User: The target is the Ada DNA repair metal-binding domain-containing protein from Bacteria candidate phyla.

Target sequence: MKRYKIWKRGKIVESRYPGLYAGIVTMGIFGTLTCKSGMRALKKNRIFFHFWRDAVLAGMRPCKLCKPEKLGREEKLLKQKLKTNG

Starting minibinder: QQQQEEEEEEAEELLLIMAIAAFRIKAMRKSGASSEEIRMYIETFSGMAEEVLKLLPQARRTVEKYARMIAQ

Structure prediction before any mutation:
Amino acid sequence: MKRYKIWKRGKIVESRYPGLYAGIVTMGIFGTLTCKSGMRALKKNRIFFHFWRDAVLAGMRPCKLCKPEKLGREEKLLKQKLKTNG
Amino acid sequence: QQQQEEEEEEAEELLLIMAIAAFRIKAMRKSGASSEEIRMYIETFSGMAEEVLKLLPQARRTVEKYARMIAQ
């Protein structure tokens, strides 16, 4: 049933849904879910993040090819709109 | 009671993820992304609306809004 490993603050949880970002542990990079490099990585080396900050806290860097920074900006803006301060 | 608050917090995170995905899909359509890429993105979040509504039924209007955005 569960399909995705989500990393949050040092813990891995399994979920039916990925977050917004896909990481490749062996390369130390993260990107969008549709990043072609991420889709080629071995399943055991893939990990997922709900939000931008989670990926950064895991020590990962944005992929230079899929450039997830735009998604990160969209996430931040929408989070503020949907919460009083977030 | 503590478990209830944690489940609601997780549901609120899923709602935020769903909202961002909906806007992302809208942007993909506008920029001319392939139908297959859009379909894969939509499929990835399939079923999320029902899961959020189980835990946050008061969010029905908001969830339905994002579900419509995804389906456009």

Expert: Every structure and every effect on binding here is computed, not measured.

User: What does I20M/E51S do to the binder?

Expert: I20, in helix 1, rests against target L20, E75 and L78, while E51, in helix 3, hydrogen-bonds to target Y17. The pair is predicted to boost binding and enters the parent sequence. M20 also reaches target L71 and E74, and S51 lies against target Y17, hydrogen-bonding to it and R16. Either mutation could be responsible.

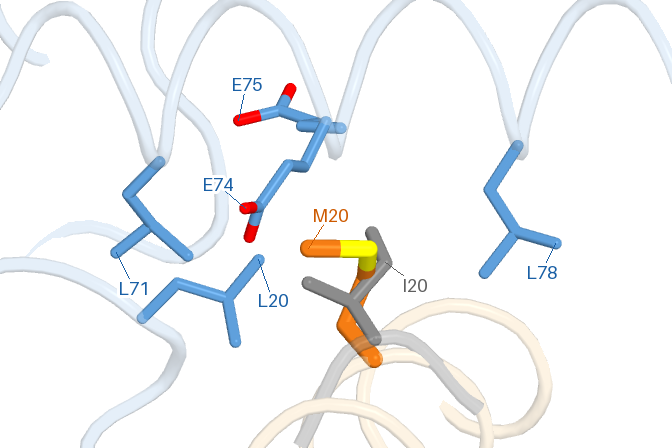
I20M beside target L20, L71, E74, E75 and L78, with the old side chain gray, the new one orange and target residues blue. Throughout, dashed lines are the polar contacts of just the one model drawn; the description keeps to bonds found in a majority of the models.

User: What about L16Y/F45E?

Expert: L16, in helix 1, touches target F51, L78, K79 and L82, and F45, in helix 2, meets target P18 and L33. The calculation strongly disfavors this step, so the parent sequence stays. No reliable complex emerges. Tyrosine may crowd its site, or glutamate may bury a charge against nonpolar residues.

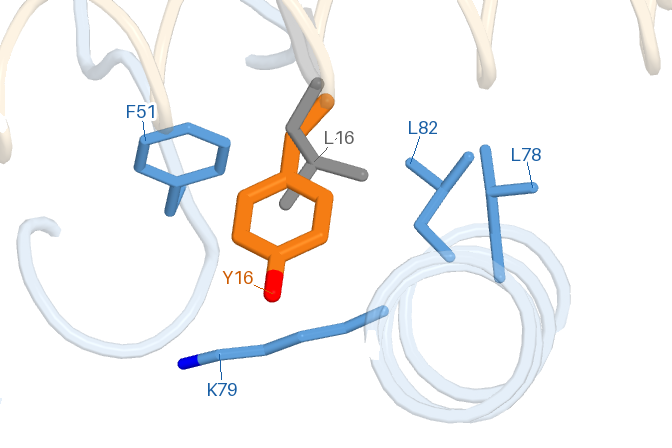
L16Y with target F51, L78, K79 and L82.

User: How does E37I fare?

Expert: E37, in helix 2, touches and hydrogen-bonds to target T34. The mutation is predicted to diminish binding sharply and is dropped. The binder can no longer be placed with confidence, perhaps because isoleucine cannot supply that hydrogen bond.

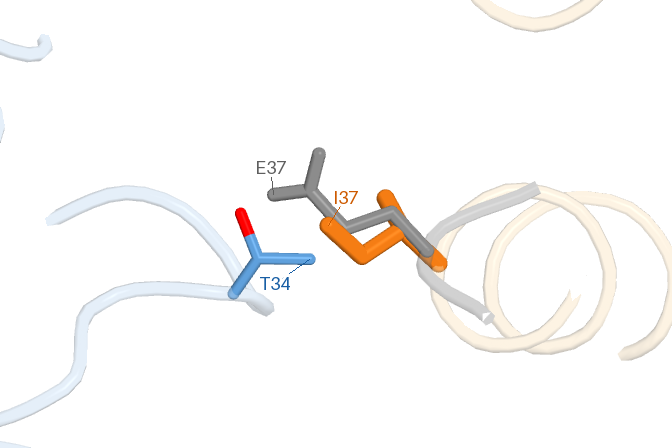
E37I laid onto the earlier design's pose, near target T34.

User: And I17V?

Expert: I17, in helix 1, contacts target G19, H50 and F51. Predicted binding is essentially unchanged, and the parent sequence keeps isoleucine. Valine loses target G19 but holds H50 and F51, which may be enough as nearby contacts rearrange.

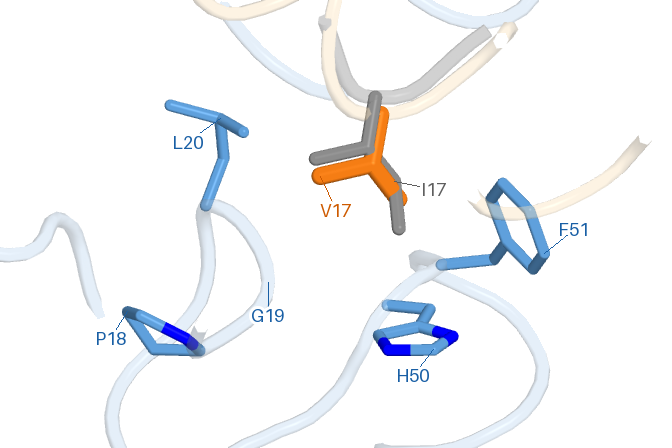
I17V among target P18, G19, L20, H50 and F51.

User: What happens with G47Y?

Expert: G47, in the loop between helices 2 and 3, makes a backbone hydrogen bond to target Y17. Tyrosine is heavily disfavored by the calculation, so glycine stays. There is no trustworthy bound structure to inspect, but the turn probably needs glycine's flexibility or small size.

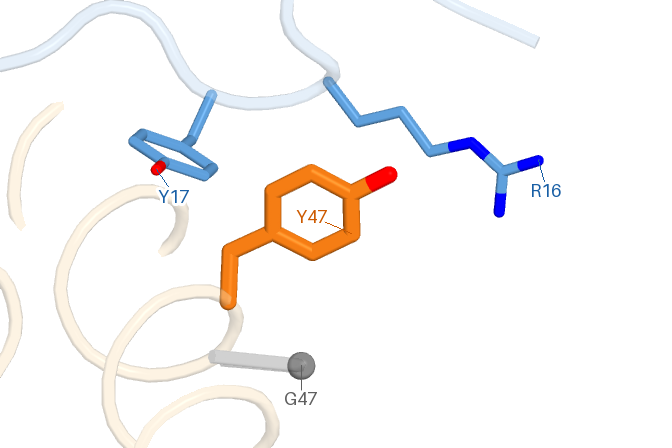
G47Y next to target R16 and Y17.

User: What does M48Y do?

Expert: M48, in helix 3, leans on target Y17. This mutation is predicted to diminish binding and is set aside. Y48 keeps that contact and hydrogen-bonds to the backbone of target P18, but binder F45 loses touch with P18. The bulky ring may disturb neighboring packing more than the new bond repays.

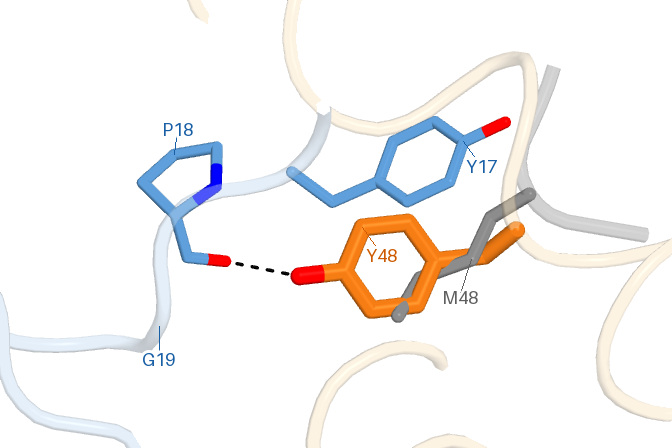
M48Y with target Y17, P18 and G19.

User: Suppose the mutation is E13K?

Expert: E13, in helix 1, forms a salt bridge with target K8 and touches target F51. The calculation disfavors the reversal, and E13 remains. K13 still meets F51 but sits near the positive charge of target R9. Binder E10 now pairs with target K8, while binder E9 loses target R9. Charge repulsion is a likely cause.

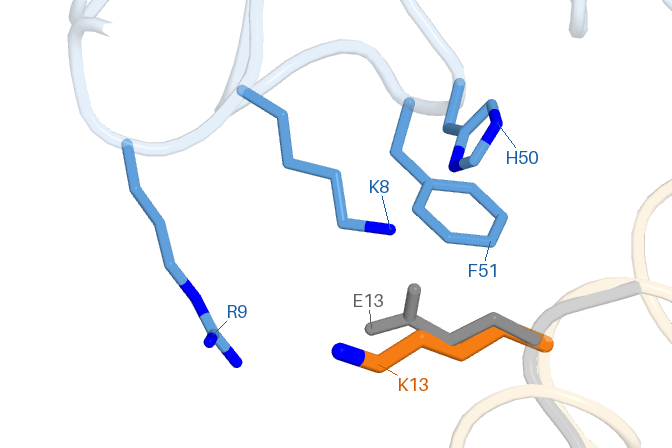
E13K near target K8, R9, H50 and F51.

User: And E9K?

Expert: E9, in helix 1, makes a salt bridge with target R9. The predicted effect is about neutral, so the parent sequence stands. K9 finds no lasting partner on the target, suggesting that this bridge contributes little.

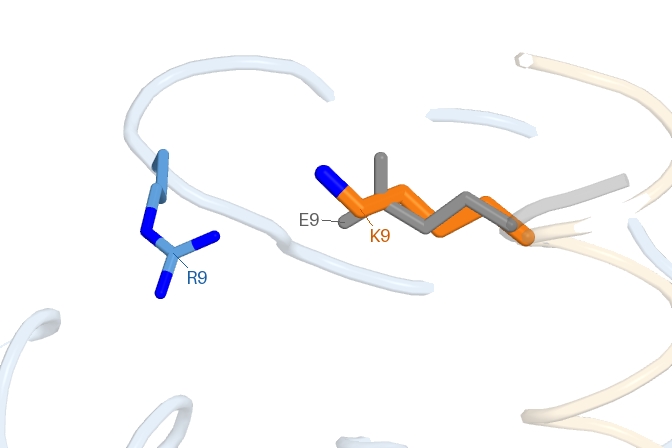
E9K beside target R9.

User: How about I17V/T44I?

Expert: I17 meets target G19, H50 and F51, and T44, in helix 2, rests on target P18. Together the mutations are predicted to diminish binding greatly, and neither is kept. The binder's placement becomes uncertain. Since I17V alone is neutral, suspicion falls on T44I or the combination, though no contacts are available to show why.

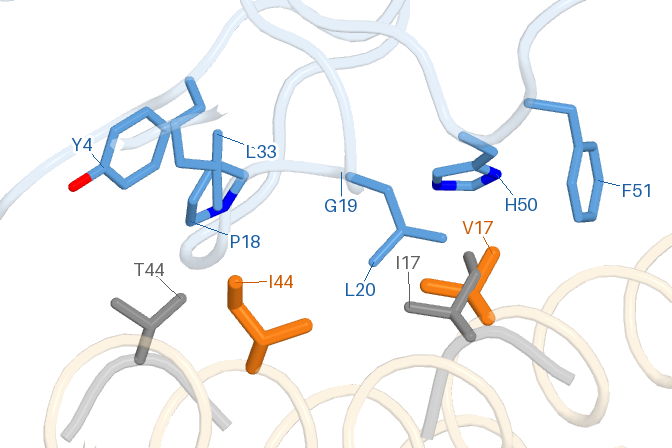
I17V/T44I with target Y4, P18, G19, L20, L33, H50 and F51.

User: What comes of F23W/M48S?

Expert: F23, in helix 1, touches target L78, and M48 touches target Y17. This step is disfavored by the calculation and discarded. Both new residues keep those partners, and S48 adds a backbone hydrogen bond to Y17. Other contacts form, but binder M20 loses target E74 and binder R24 loses target L71. Tryptophan may shift helix 1, or serine may offer too little nonpolar surface.

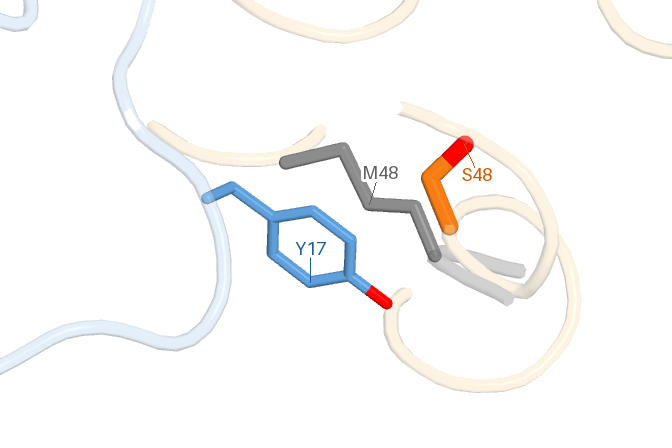
M48S against target Y17.

User: What about E13F?

Expert: E13 pairs with target K8 and contacts target F51. Phenylalanine is predicted to diminish binding, leaving the parent sequence as it is. The ring lies against target H50 and F51, but the K8 bridge disappears, as does that between binder E9 and target R9. Taken with E13K, this suggests that negative charge matters more here than extra packing.

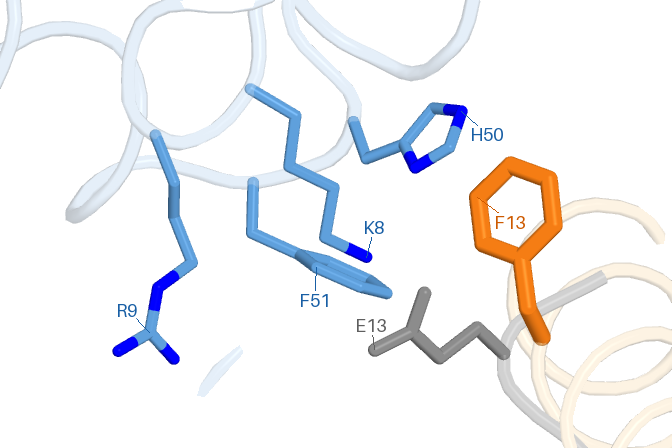
E13F among target K8, R9, H50 and F51.

User: How does M20L/T44M turn out?

Expert: M20 spans target L20, L71, E74, E75 and L78, while T44 meets target P18. The calculation disfavors the pair, and it is not adopted. The new leucine gives up target L71 and E74. M44 adds target L33, while binder M40 loses target L33 and T34, so one methionine may be displacing the other. The two mutations' effects cannot be separated.

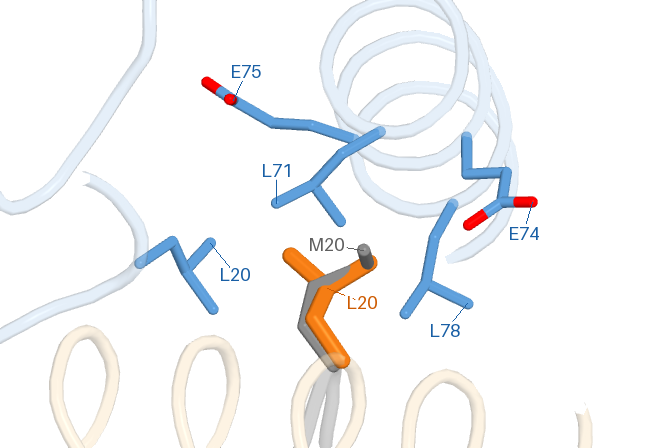
M20L with target L20, L71, E74, E75 and L78.

User: And E13F/M40K?

Expert: E13 contacts target K8 and F51, and M40, in helix 2, covers target L33 and T34. This step is predicted to diminish binding severely and is rejected. F13 retains only F51, and K40 has no stable target contact. The loss exceeds that of E13F alone, so M40K probably adds harm by replacing nonpolar packing with a charge.

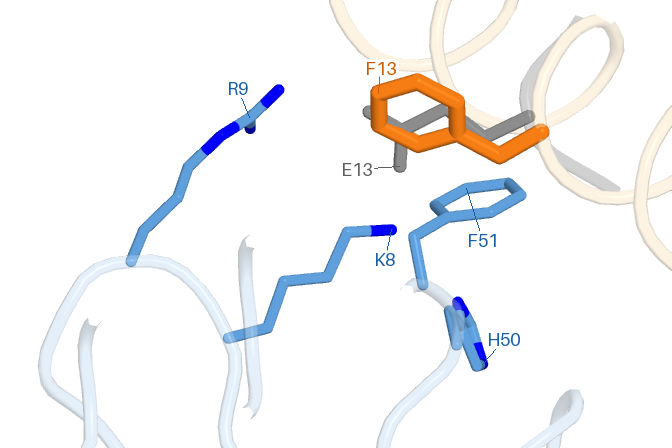
E13F beside target K8, R9, H50 and F51.

User: What does M48I do?

Expert: M48 sits against target Y17. Isoleucine is favored by the calculation and joins the parent sequence. It keeps the packing and adds a backbone hydrogen bond to Y17. Serine makes that bond too, so the advantage may lie in a compact hydrophobic side chain fitting against the ring.

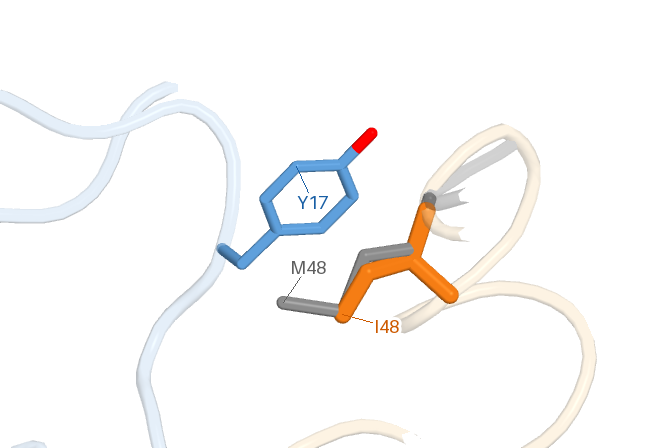
M48I next to target Y17.

User: What happens with M20V?

Expert: M20 lies among target L20, L71, E74, E75 and L78. The mutation is predicted to boost binding and is carried forward. Valine touches only target L20, E75 and L78, but binder L15 gains target L82 and binder I17 gains target L20, while binder A19 eases off target L78. A smaller side chain may let helix 1 settle better.

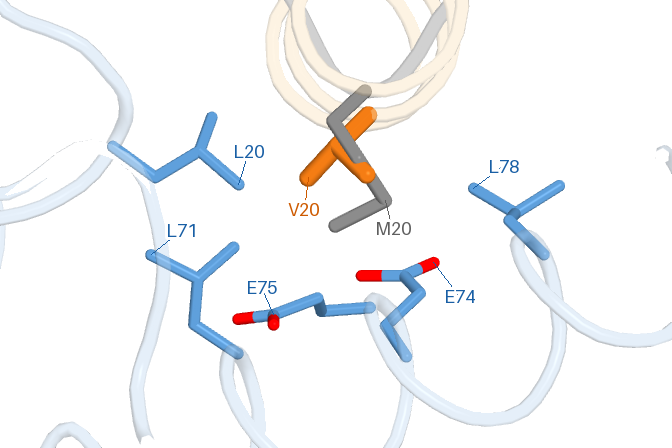
M20V among target L20, L71, E74, E75 and L78.

User: How about A19G/Y41R?

Expert: A19, in helix 1, only grazes target L78 and L82, while Y41, in helix 2, rests on target L33 and T34. The pair is strongly disfavored by the calculation, so the parent sequence holds. No dependable binding arrangement is found. Glycine may destabilize the helix, or arginine may be a poor substitute for aromatic packing.

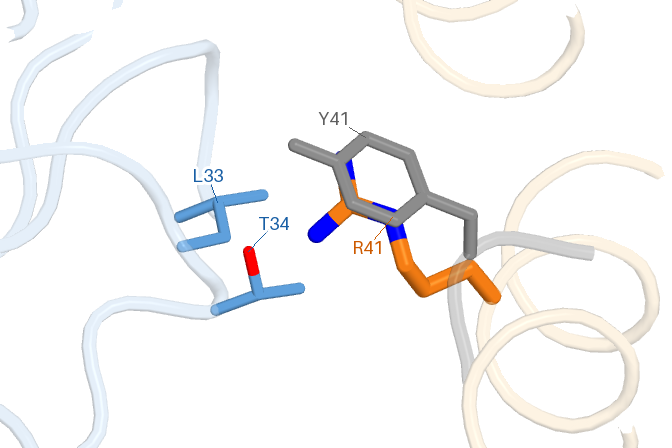
Y41R with target L33 and T34.

User: And E12M/R24Q?

Expert: Both lie in helix 1, where E12 has no steady partner and R24 now just brushes target T32 and T34. The calculation favors this step, and both mutations enter the parent sequence. M12 lightly touches target L82, and Q24 lies against target L71. Binder V20, F23 and M28 gain target L71, E74 and T34, respectively, while binder I17, E37 and M40 lose target L20, T34 and L33 as packing partners. Helix 1 may sit better, but neither mutation can be credited alone.

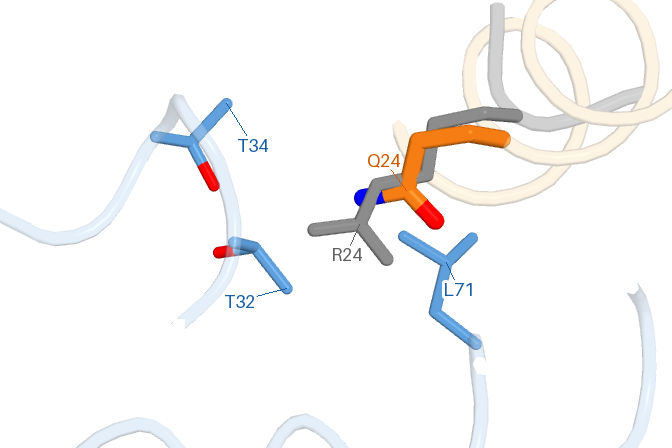
R24Q near target T32, T34 and L71.

User: Which design comes out best, and what does this target want?

Expert: The best carries E12M/I20V/R24Q/M48I/E51S. It is predicted to bind far better than the start, with a confidently modelled interface.

Final sequence: QQQQEEEEEEAMELLLIMAVAAFQIKAMRKSGASSEEIRMYIETFSGIAESVLKLLPQARRTVEKYARMIAQ

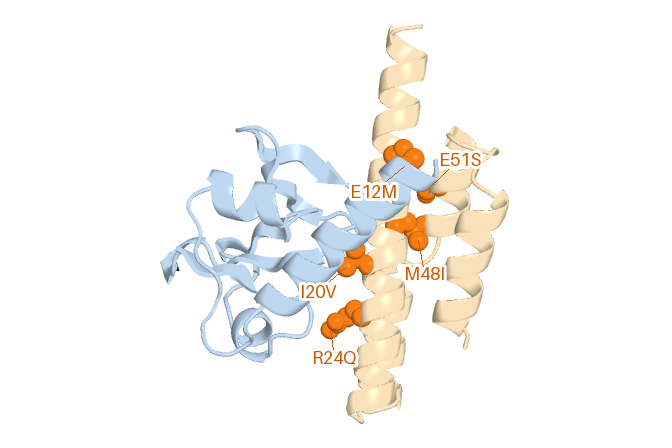
The whole final complex, with the target pale blue, the binder pale orange and side chains that differ from the start as orange spheres.

The predictions favor a hydrophobic face on helix 1, with binder L15, L16, I17, V20 and F23 covering the surface around target L20, F51, L71, L78 and L82. Valine is preferred to methionine at position 20 and tolerated at 17. Position 13 does best with glutamate facing target K8, whereas the charge at 9 matters little. Binder M12 and Q24 are favored as a pair.

On helix 2, binder Y41, T44 and F45 cover target P18, L33 and T34. Around target Y17, the predictions favor glycine at binder position 47 and a compact hydrophobic residue at 48, with S51 supplying a hydrogen bond.

They argue against lysine or phenylalanine at 13, tyrosine at 47 or 48, and isoleucine at 37. New charges at 40, 41 or 45 and larger hydrophobic residues at 44 also look risky, although that evidence comes only from paired mutations.